Side-chain swaps in a minibinder against a bacterial DUF6036 protein

The target was a bacterial protein containing a DUF6036 domain, and the chain used here may represent only one domain of it. Its sequence was: MRRKVTPQTLRQFMQELASAAQGPGKVYFTGGATAMLLGFRDQTIDIDLKLDPEPPGVFEAIAGLKNQLNVNVELASPADFIPAPPDWRERSRPIATIGGIEFFHYDFALQALAKLERGYVQDLEDVSSFLRGGHVSAAELASRFAQIEHALLRYPAIDPQQFRQKVEAFLAGRQEKGQGHG

The site under study was assembled from helices, strands and loops, and presented a mixture of acidic, basic and nonpolar side chains. The starting design was a helical minibinder of 66 residues, which could not be placed on the target with confidence. Its sequence was: MKLTTEERKVQAILAQYLKDKHPELYEELKKKKEETGNKRITLEDLKEHLPEDEEVKKIYEKYIKQ

The predicted pose of the binder on its target:
């Protein structure tokens, strides 16, 4: 059984990944890993990340690191679930450079939108924390949704009207309540 | 039901596969879903309606295997 990931384990994962890299590349964290690095929670189930460009040797090293650290690692990002405009790389925020690897938080607005589309309680709490922490504004979230909305028709696993309603309800509820737990 | 990251990816991939390779089934399923007020094509919908050809089996094996 895999352990939950802690901040200490995630930091060790980053260091080990950089040691295994045989050249430069970029790693974009998303999901619970981002939330944990920002201090919103002490544990997460998975380390979710995107390699772009992939540091040589890193993909192969991940299987060993999953066993060594007894954690789940998933190659997943918002682009797997929702449209991701090409400027997501420019909007991603640097975390650290270790060896030849640059680590980022994946575009916060897209992370938030992917969470809102899924809409679980933990997802909504994470998006609330992104806004409270100033990592994305309500206006930026609305603007980013408007930017991708036209492409949602190409995504059969998304109901565009339901997604819009989720985004609108979240933004309206934030103005009235200011809390994000369930 | 709460989906794992892998299941969410399979849902997205297979839903697109249904639309691309089985457009008549896709439209039929979409109309059926609209009757419920939920247009999302789910993993359960795909399991019930999508023919299990070699490509579908490969997608499940790649992402859903334990």
């Amino acid at each position: 059984m895999r352990r939950k990931v802690t901040p200490q384990t995630l930091r060790q994962f980053m260091q080990e990944l950089a040691s295994a890299a045989q050249g430069p590349g970029k790693v974009y964290f998303t999901g619970g890993a981002t939330a944990m690095l920002l201090g919103f929670r002490d544990q997460t189930i998975d380390i979710d990340l995107k390699l772009d460009p992939e540091p040589p040797g890193v993909f192969e090293a991940i299987a060993g690191l999953k066993n060594q650290l007894n954690v789940n690692v998933e190659l997943a990002s918002p682009a797997d679930f929702i449209p991701a405009p090409p400027d997501w790389r420019e909007r991603s925020r640097p975390i650290a450079t270790i060896g030849g690897i640059e680590f980022f938080h994946y575009d916060f607005a897209l992370q938030a939108l992917a969470k809102l589309e899924r809409g679980y309680v933990q997802d909504l709490e994470d998006v609330s924390s992104f806004l409270r922490g100033g990592h994305v504004s309500a206006a930026e979230l609305a603007s980013r949704f408007a930017q991708i909305e036209h492409a949602l028709l190409r995504y059969p696993a998304i109901d565009p009207q339901q997604f819009r309603q989720k985004v609108e309800a979240f933004l309206a509820g934030r103005q009235e309540k200011g809390q994000g737990h369930g | 039901m709460k989906l794992t990251t892998e299941e969410r990816k399979v849902q997205a991939i297979l839903a697109q596969y249904l639309k691309d390779k089985h457009p008549e089934l896709y439209e039929e399923l979409k109309k059926k879903k609209e009757e419920t007020g939920n247009k999302r094509i789910t993993l359960e919908d795909l399991k019930e309606h999508l023919p299990e050809d070699e490509e579908v089996k490969k997608i499940y094996e790649k992402y859903i295997k334990q």

All structures and binding effects described here were computed, and none was measured. Each trial made one swap in the working design, meaning the best design up to that point, and was judged against it.

The first trial made the swap I41V in a binder loop. Without a reliable pose, no target contacts could be assigned to I41. The variant was a poorer predicted binder, and the starting design was kept. The valine version also lacked a dependable placement, so there were no contacts to explain the difference.

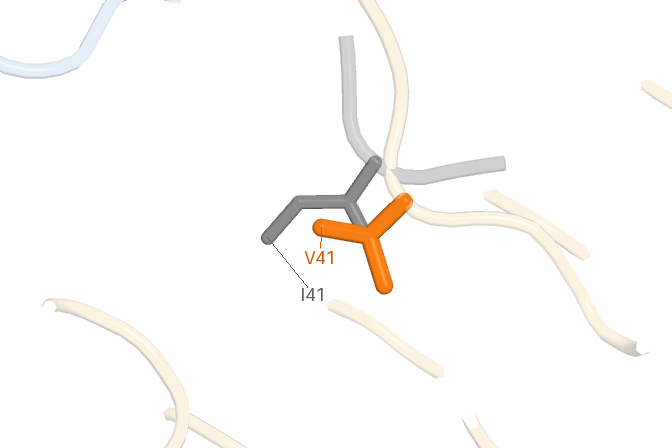
I41V is shown with the old binder laid onto the new pose and no target residue near enough to draw; close-ups show the old side chain in gray, the new in orange and target residues in blue. These views use one predicted model apiece and draw its polar contacts as dashes; the text follows the consensus of the predictions, so the two can differ.

The second trial, E6K, reversed a charge in the binder's first helix, where the glutamate likewise had no assignable partners. Predicted binding was stronger, and the variant became the working design. The binder now adopted a credible pose, with K6 lying against the target's strand residue E74 and forming a salt bridge to it. A glutamate in that place would have faced another negative charge, so the swap probably turned a repulsion into an attraction.

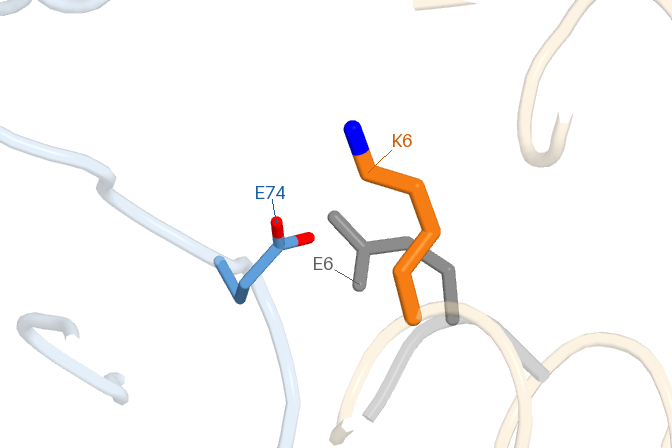
The binder's E6K swap is shown with target residue E74.

The third trial introduced K9N, about one turn further along the helix. The binder's K9 donated a hydrogen bond to the backbone of target L75 and rested against target D80 and F81. The swap was predicted to impair binding severely and was discarded. With asparagine, the binder no longer had a reliable pose. This shorter, neutral side chain presumably could not both run alongside F81 and reach the L75 backbone.

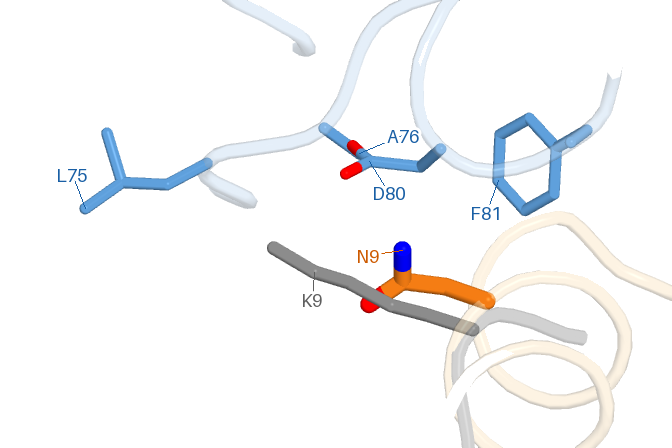
K9N is shown with the variant laid onto the earlier design's pose, beside target L75, A76, D80 and F81.

In the fourth trial, K9E replaced the same lysine, with its contacts to target L75, D80 and F81, by an acidic residue. The result was a far poorer predicted binder, so K9 stayed. Again the pose became uncertain. A charged glutamate cannot donate a hydrogen bond to a backbone carbonyl, and it would probably be repelled by D80 as well.

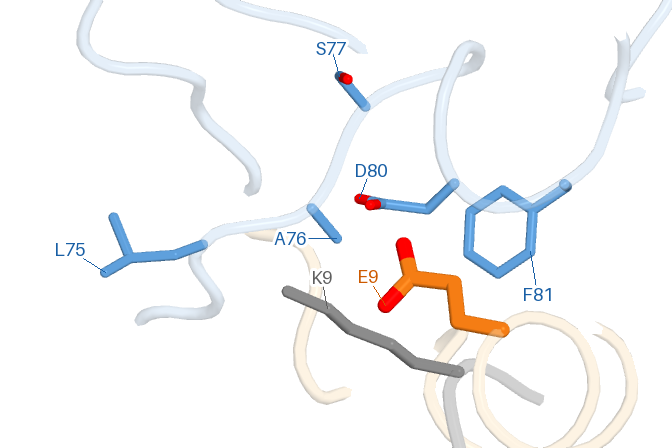
K9E is shown with the variant laid onto the earlier design's pose, beside target L75, A76, S77, D80 and F81.

The fifth trial made the swap K39M in a binder loop, where the lysine had used its backbone to hydrogen-bond with target D159. Predicted binding was much stronger, and M39 joined K6 in the working design. The methionine preserved the backbone bond and also packed against D159. Elsewhere, the binder's M1 gained a backbone hydrogen bond to target Y120, while its R8 lost a hydrogen bond to the backbone of target A114. The lysine had made no salt bridge with D159, so little was apparently sacrificed with its charge. The closer packing of an uncharged chain may account for the gain, although the shifts elsewhere could have contributed.

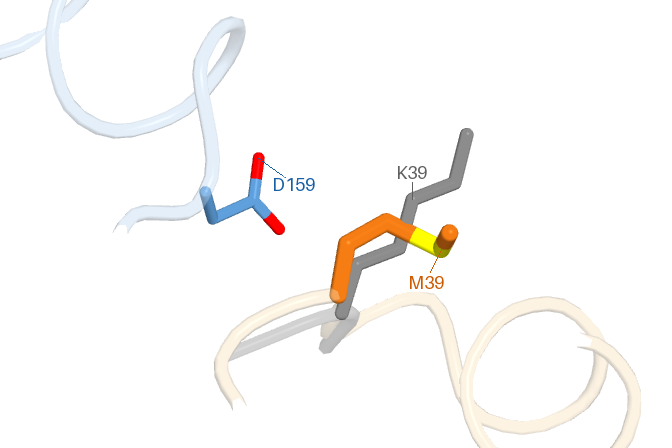
The binder's K39M swap is shown with target residue D159.

The sixth trial, P51K, altered a binder loop residue that had no persistent contact with the target. It was predicted to be deleterious and was not retained. The lysine found no steady partner either, leaving the result unexplained by contacts. One possibility is that the rigid proline helped to hold the binder's own shape.

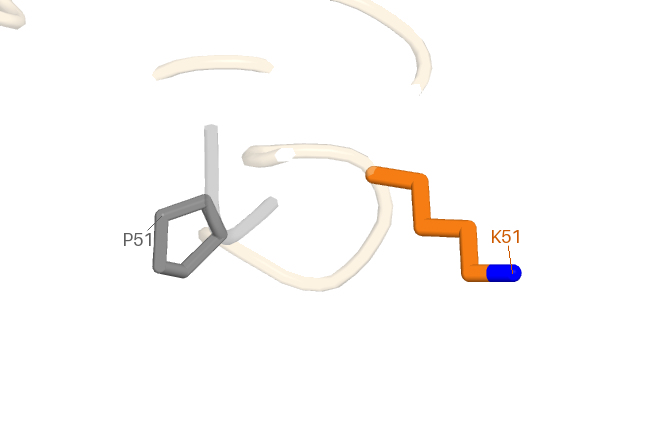
P51K is shown with the old binder laid onto the new pose and no target residue near enough to draw.

The seventh trial tested K9R. In the current working design, K9 hydrogen-bonded to the backbone of target L75 and lay against F81. Predicted binding was much weaker, and the lysine was kept. Arginine nevertheless retained the L75 bond and the F81 contact, and touched target A76 too, so the contacts alone did not explain the loss. Positive charge and a hydrogen-bond donor were evidently insufficient; the broad guanidinium group may have fitted less well than the compact amine of lysine.

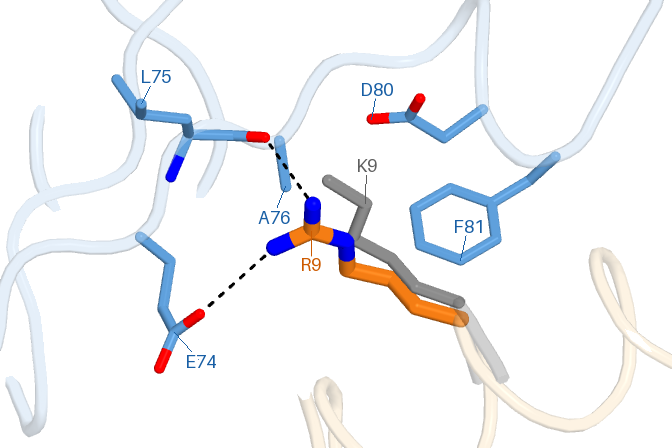
The binder's K9R swap is shown with target E74, L75, A76, D80 and F81.

The eighth trial, K9L, put a nonpolar residue in place of the lysine that contacted target L75 and F81. This swap was predicted to be strongly deleterious and was dropped. The leucine variant could not be positioned reliably. Leucine might suit an aromatic neighbor, but its side chain offers no hydrogen bond. Taken together, the substitutions at this position suggested a need for lysine's particular combination of reach, slenderness and a charged donor at the tip.

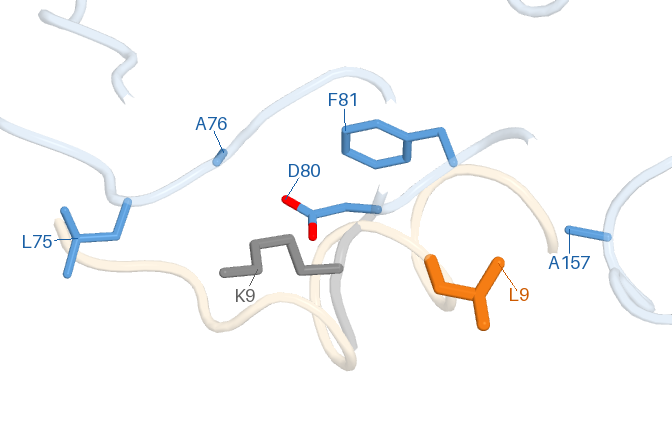
The binder's K9L swap is shown with target L75, A76, D80, F81 and A157.

The ninth trial introduced K19L further along the first helix, where the lysine leaned on target P156. The variant was a better predicted binder, and L19 was carried forward with K6 and M39. Leucine packed against both P156 and R154 of the target. Nearby, the binder's A15 came into contact with A157, its Q16 hydrogen-bonded to the R154 backbone, and its D20 formed a salt bridge with R154. The backbone hydrogen bonds from binder M1 and L3 to target Y120 were lost. Leucine suits a proline ring and the aliphatic stem of arginine, and removing a positive charge near R154 probably let this part of the helix settle closer.

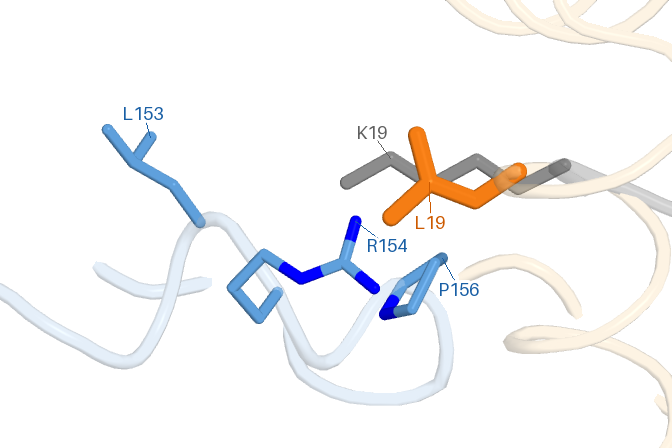
The binder's K19L swap is shown with target L153, R154 and P156.

The tenth trial repeated I41V in the new background, where I41 packed on target P156 and shared a backbone-to-backbone hydrogen bond with it. This time the swap was predicted to be neutral, and the working design was unchanged. Valine maintained both interactions, suggesting that the extra carbon of isoleucine added little in this pose. The contrast with the first trial showed that a swap's predicted effect can depend on the design around it.

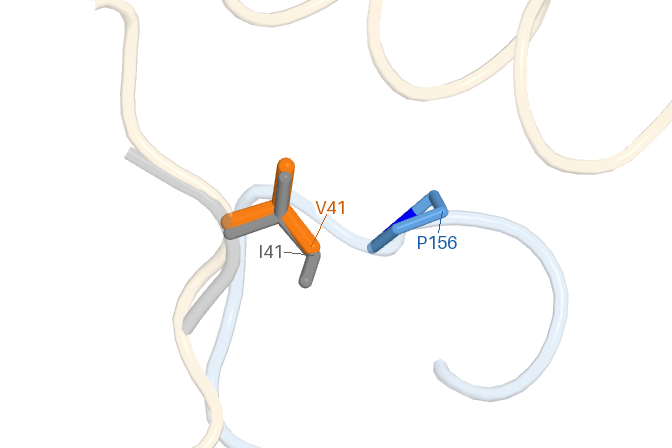
The binder's I41V swap is shown with target residue P156.

In the eleventh trial, Q16Y replaced the binder glutamine that hydrogen-bonded to the backbone of target R154. Predicted binding was about the same, so Q16 remained. Tyrosine packed against R154 instead, and the salt bridge from binder D20 to that arginine disappeared. The new aromatic contact may have roughly offset the polar interactions it displaced.

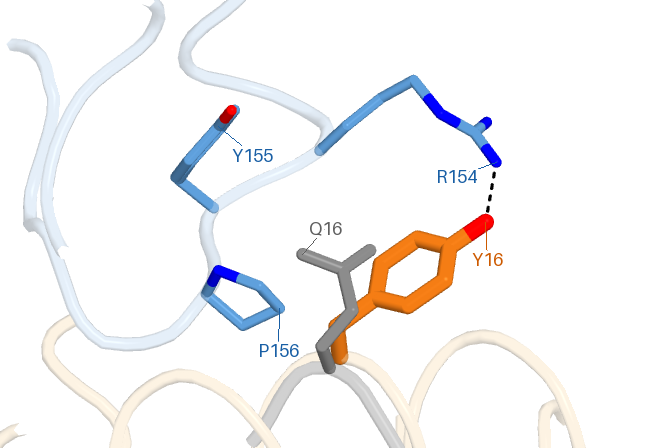
The binder's Q16Y swap is shown with target R154, Y155 and P156.

The twelfth trial, E44K, reversed a charge in the binder's third helix, at a residue with no lasting target contact. It was predicted to have essentially no effect and was not adopted. The lysine also stayed clear of the target, which suggested that added positive charge was of little use without a partner nearby.

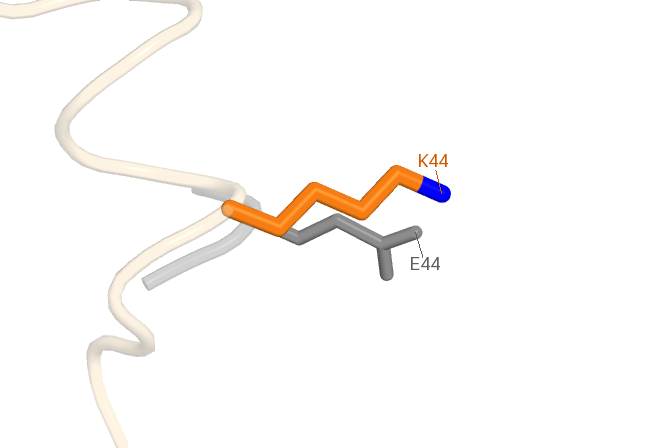
The binder's E44K swap is shown with no target residue near enough to draw.

The thirteenth trial made the swap K30M in the second helix, where the lysine did not consistently touch the target. The variant was neither a better nor a poorer predicted binder, and K30 was kept. Methionine made no stable contact, while the binder's R40 ceased to pack on target A157. Unlike M39, this methionine apparently had no target surface to lie against.

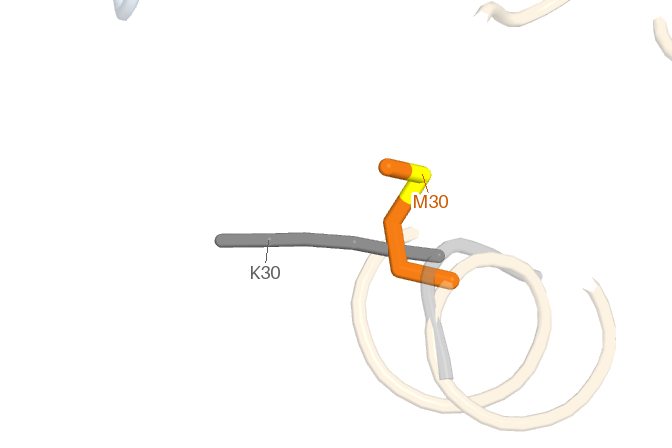
The binder's K30M swap is shown with no target residue near enough to draw.

The fourteenth trial introduced T5K near the start of the first helix, where the threonine rested on target E74. Predicted binding was largely unchanged, and the swap was set aside. K5 formed salt bridges with target D46 and D48, and the binder's K9 gained one with D80, but K6 lost both its packing and its salt bridge with E74. The binder seemed to have exchanged one set of acidic partners for another without net benefit.

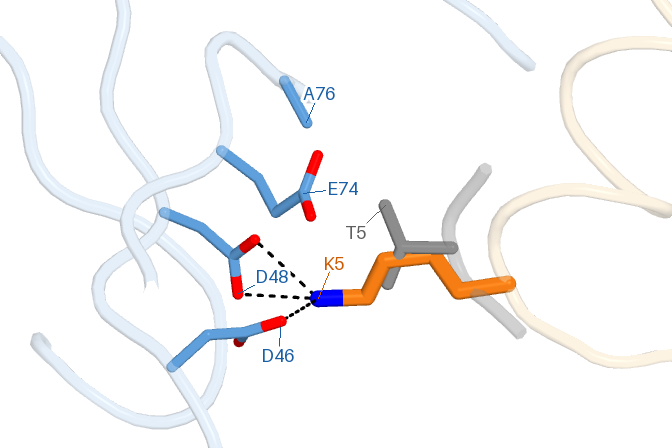
The binder's T5K swap is shown with target D46, D48, E74 and A76.

The fifteenth trial, T5Q, replaced the same threonine beside target E74 with a longer neutral residue. It was predicted to be neutral, and T5 remained. Glutamine hydrogen-bonded to target D48, while the binder's R8 and K9 gained salt bridges with target E117 and D80, respectively. The contacts did not explain the lack of improvement, although exposed polar interactions often repay little more than the cost of displacing water.

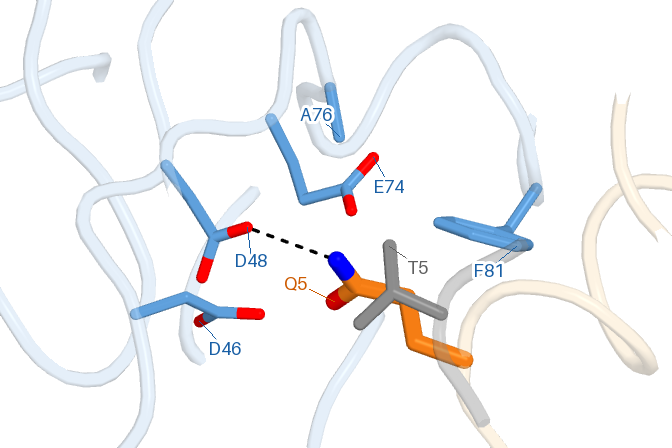
The binder's T5Q swap is shown with target D46, D48, E74, A76 and F81.

The best design overall was therefore E6K+K39M+K19L, a far better predicted binder than the starting design, with a confidently modelled interface. Its sequence was: MKLTTKERKVQAILAQYLLDKHPELYEELKKKKEETGNMRITLEDLKEHLPEDEEVKKIYEKYIKQ

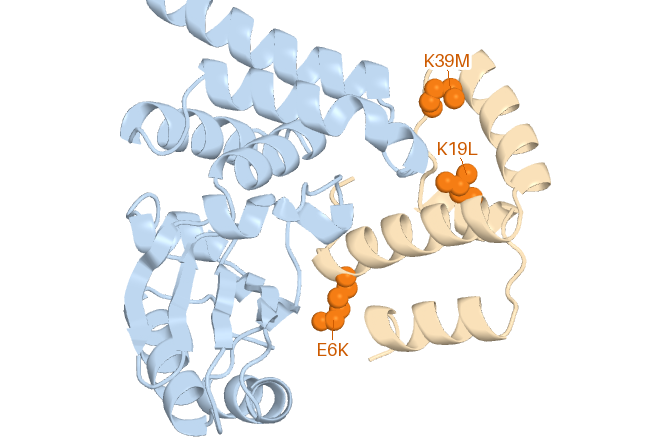
The whole final complex is shown with the target in pale blue, the binder in pale orange and the side chains that differ from the start as orange spheres.

The predictions favored an interface carried by the binder's first helix and its loop at positions 39 to 41. Near the start of the helix, they favored lysine at position 6, facing target E74, and specifically lysine at position 9, reaching the L75 backbone beside D80 and F81. Along the target segment from R154 to D159, they favored uncharged packing residues: leucine at position 19, methionine at 39, and isoleucine or valine at 41. Backbone hydrogen bonds from binder positions 39 and 41 supported this region, as did salt bridges from binder D20 to target R154 and from binder R40 to target E117. Positions 5 and 16 tolerated the polar or aromatic alternatives tried, and the swaps at 30 and 44 brought no predicted gain. The choices to avoid, on these predictions, were glutamate at position 6, any of the tested replacements for K9, lysine at 19 or 39, and lysine in place of P51, even though that proline made no steady contact with the target.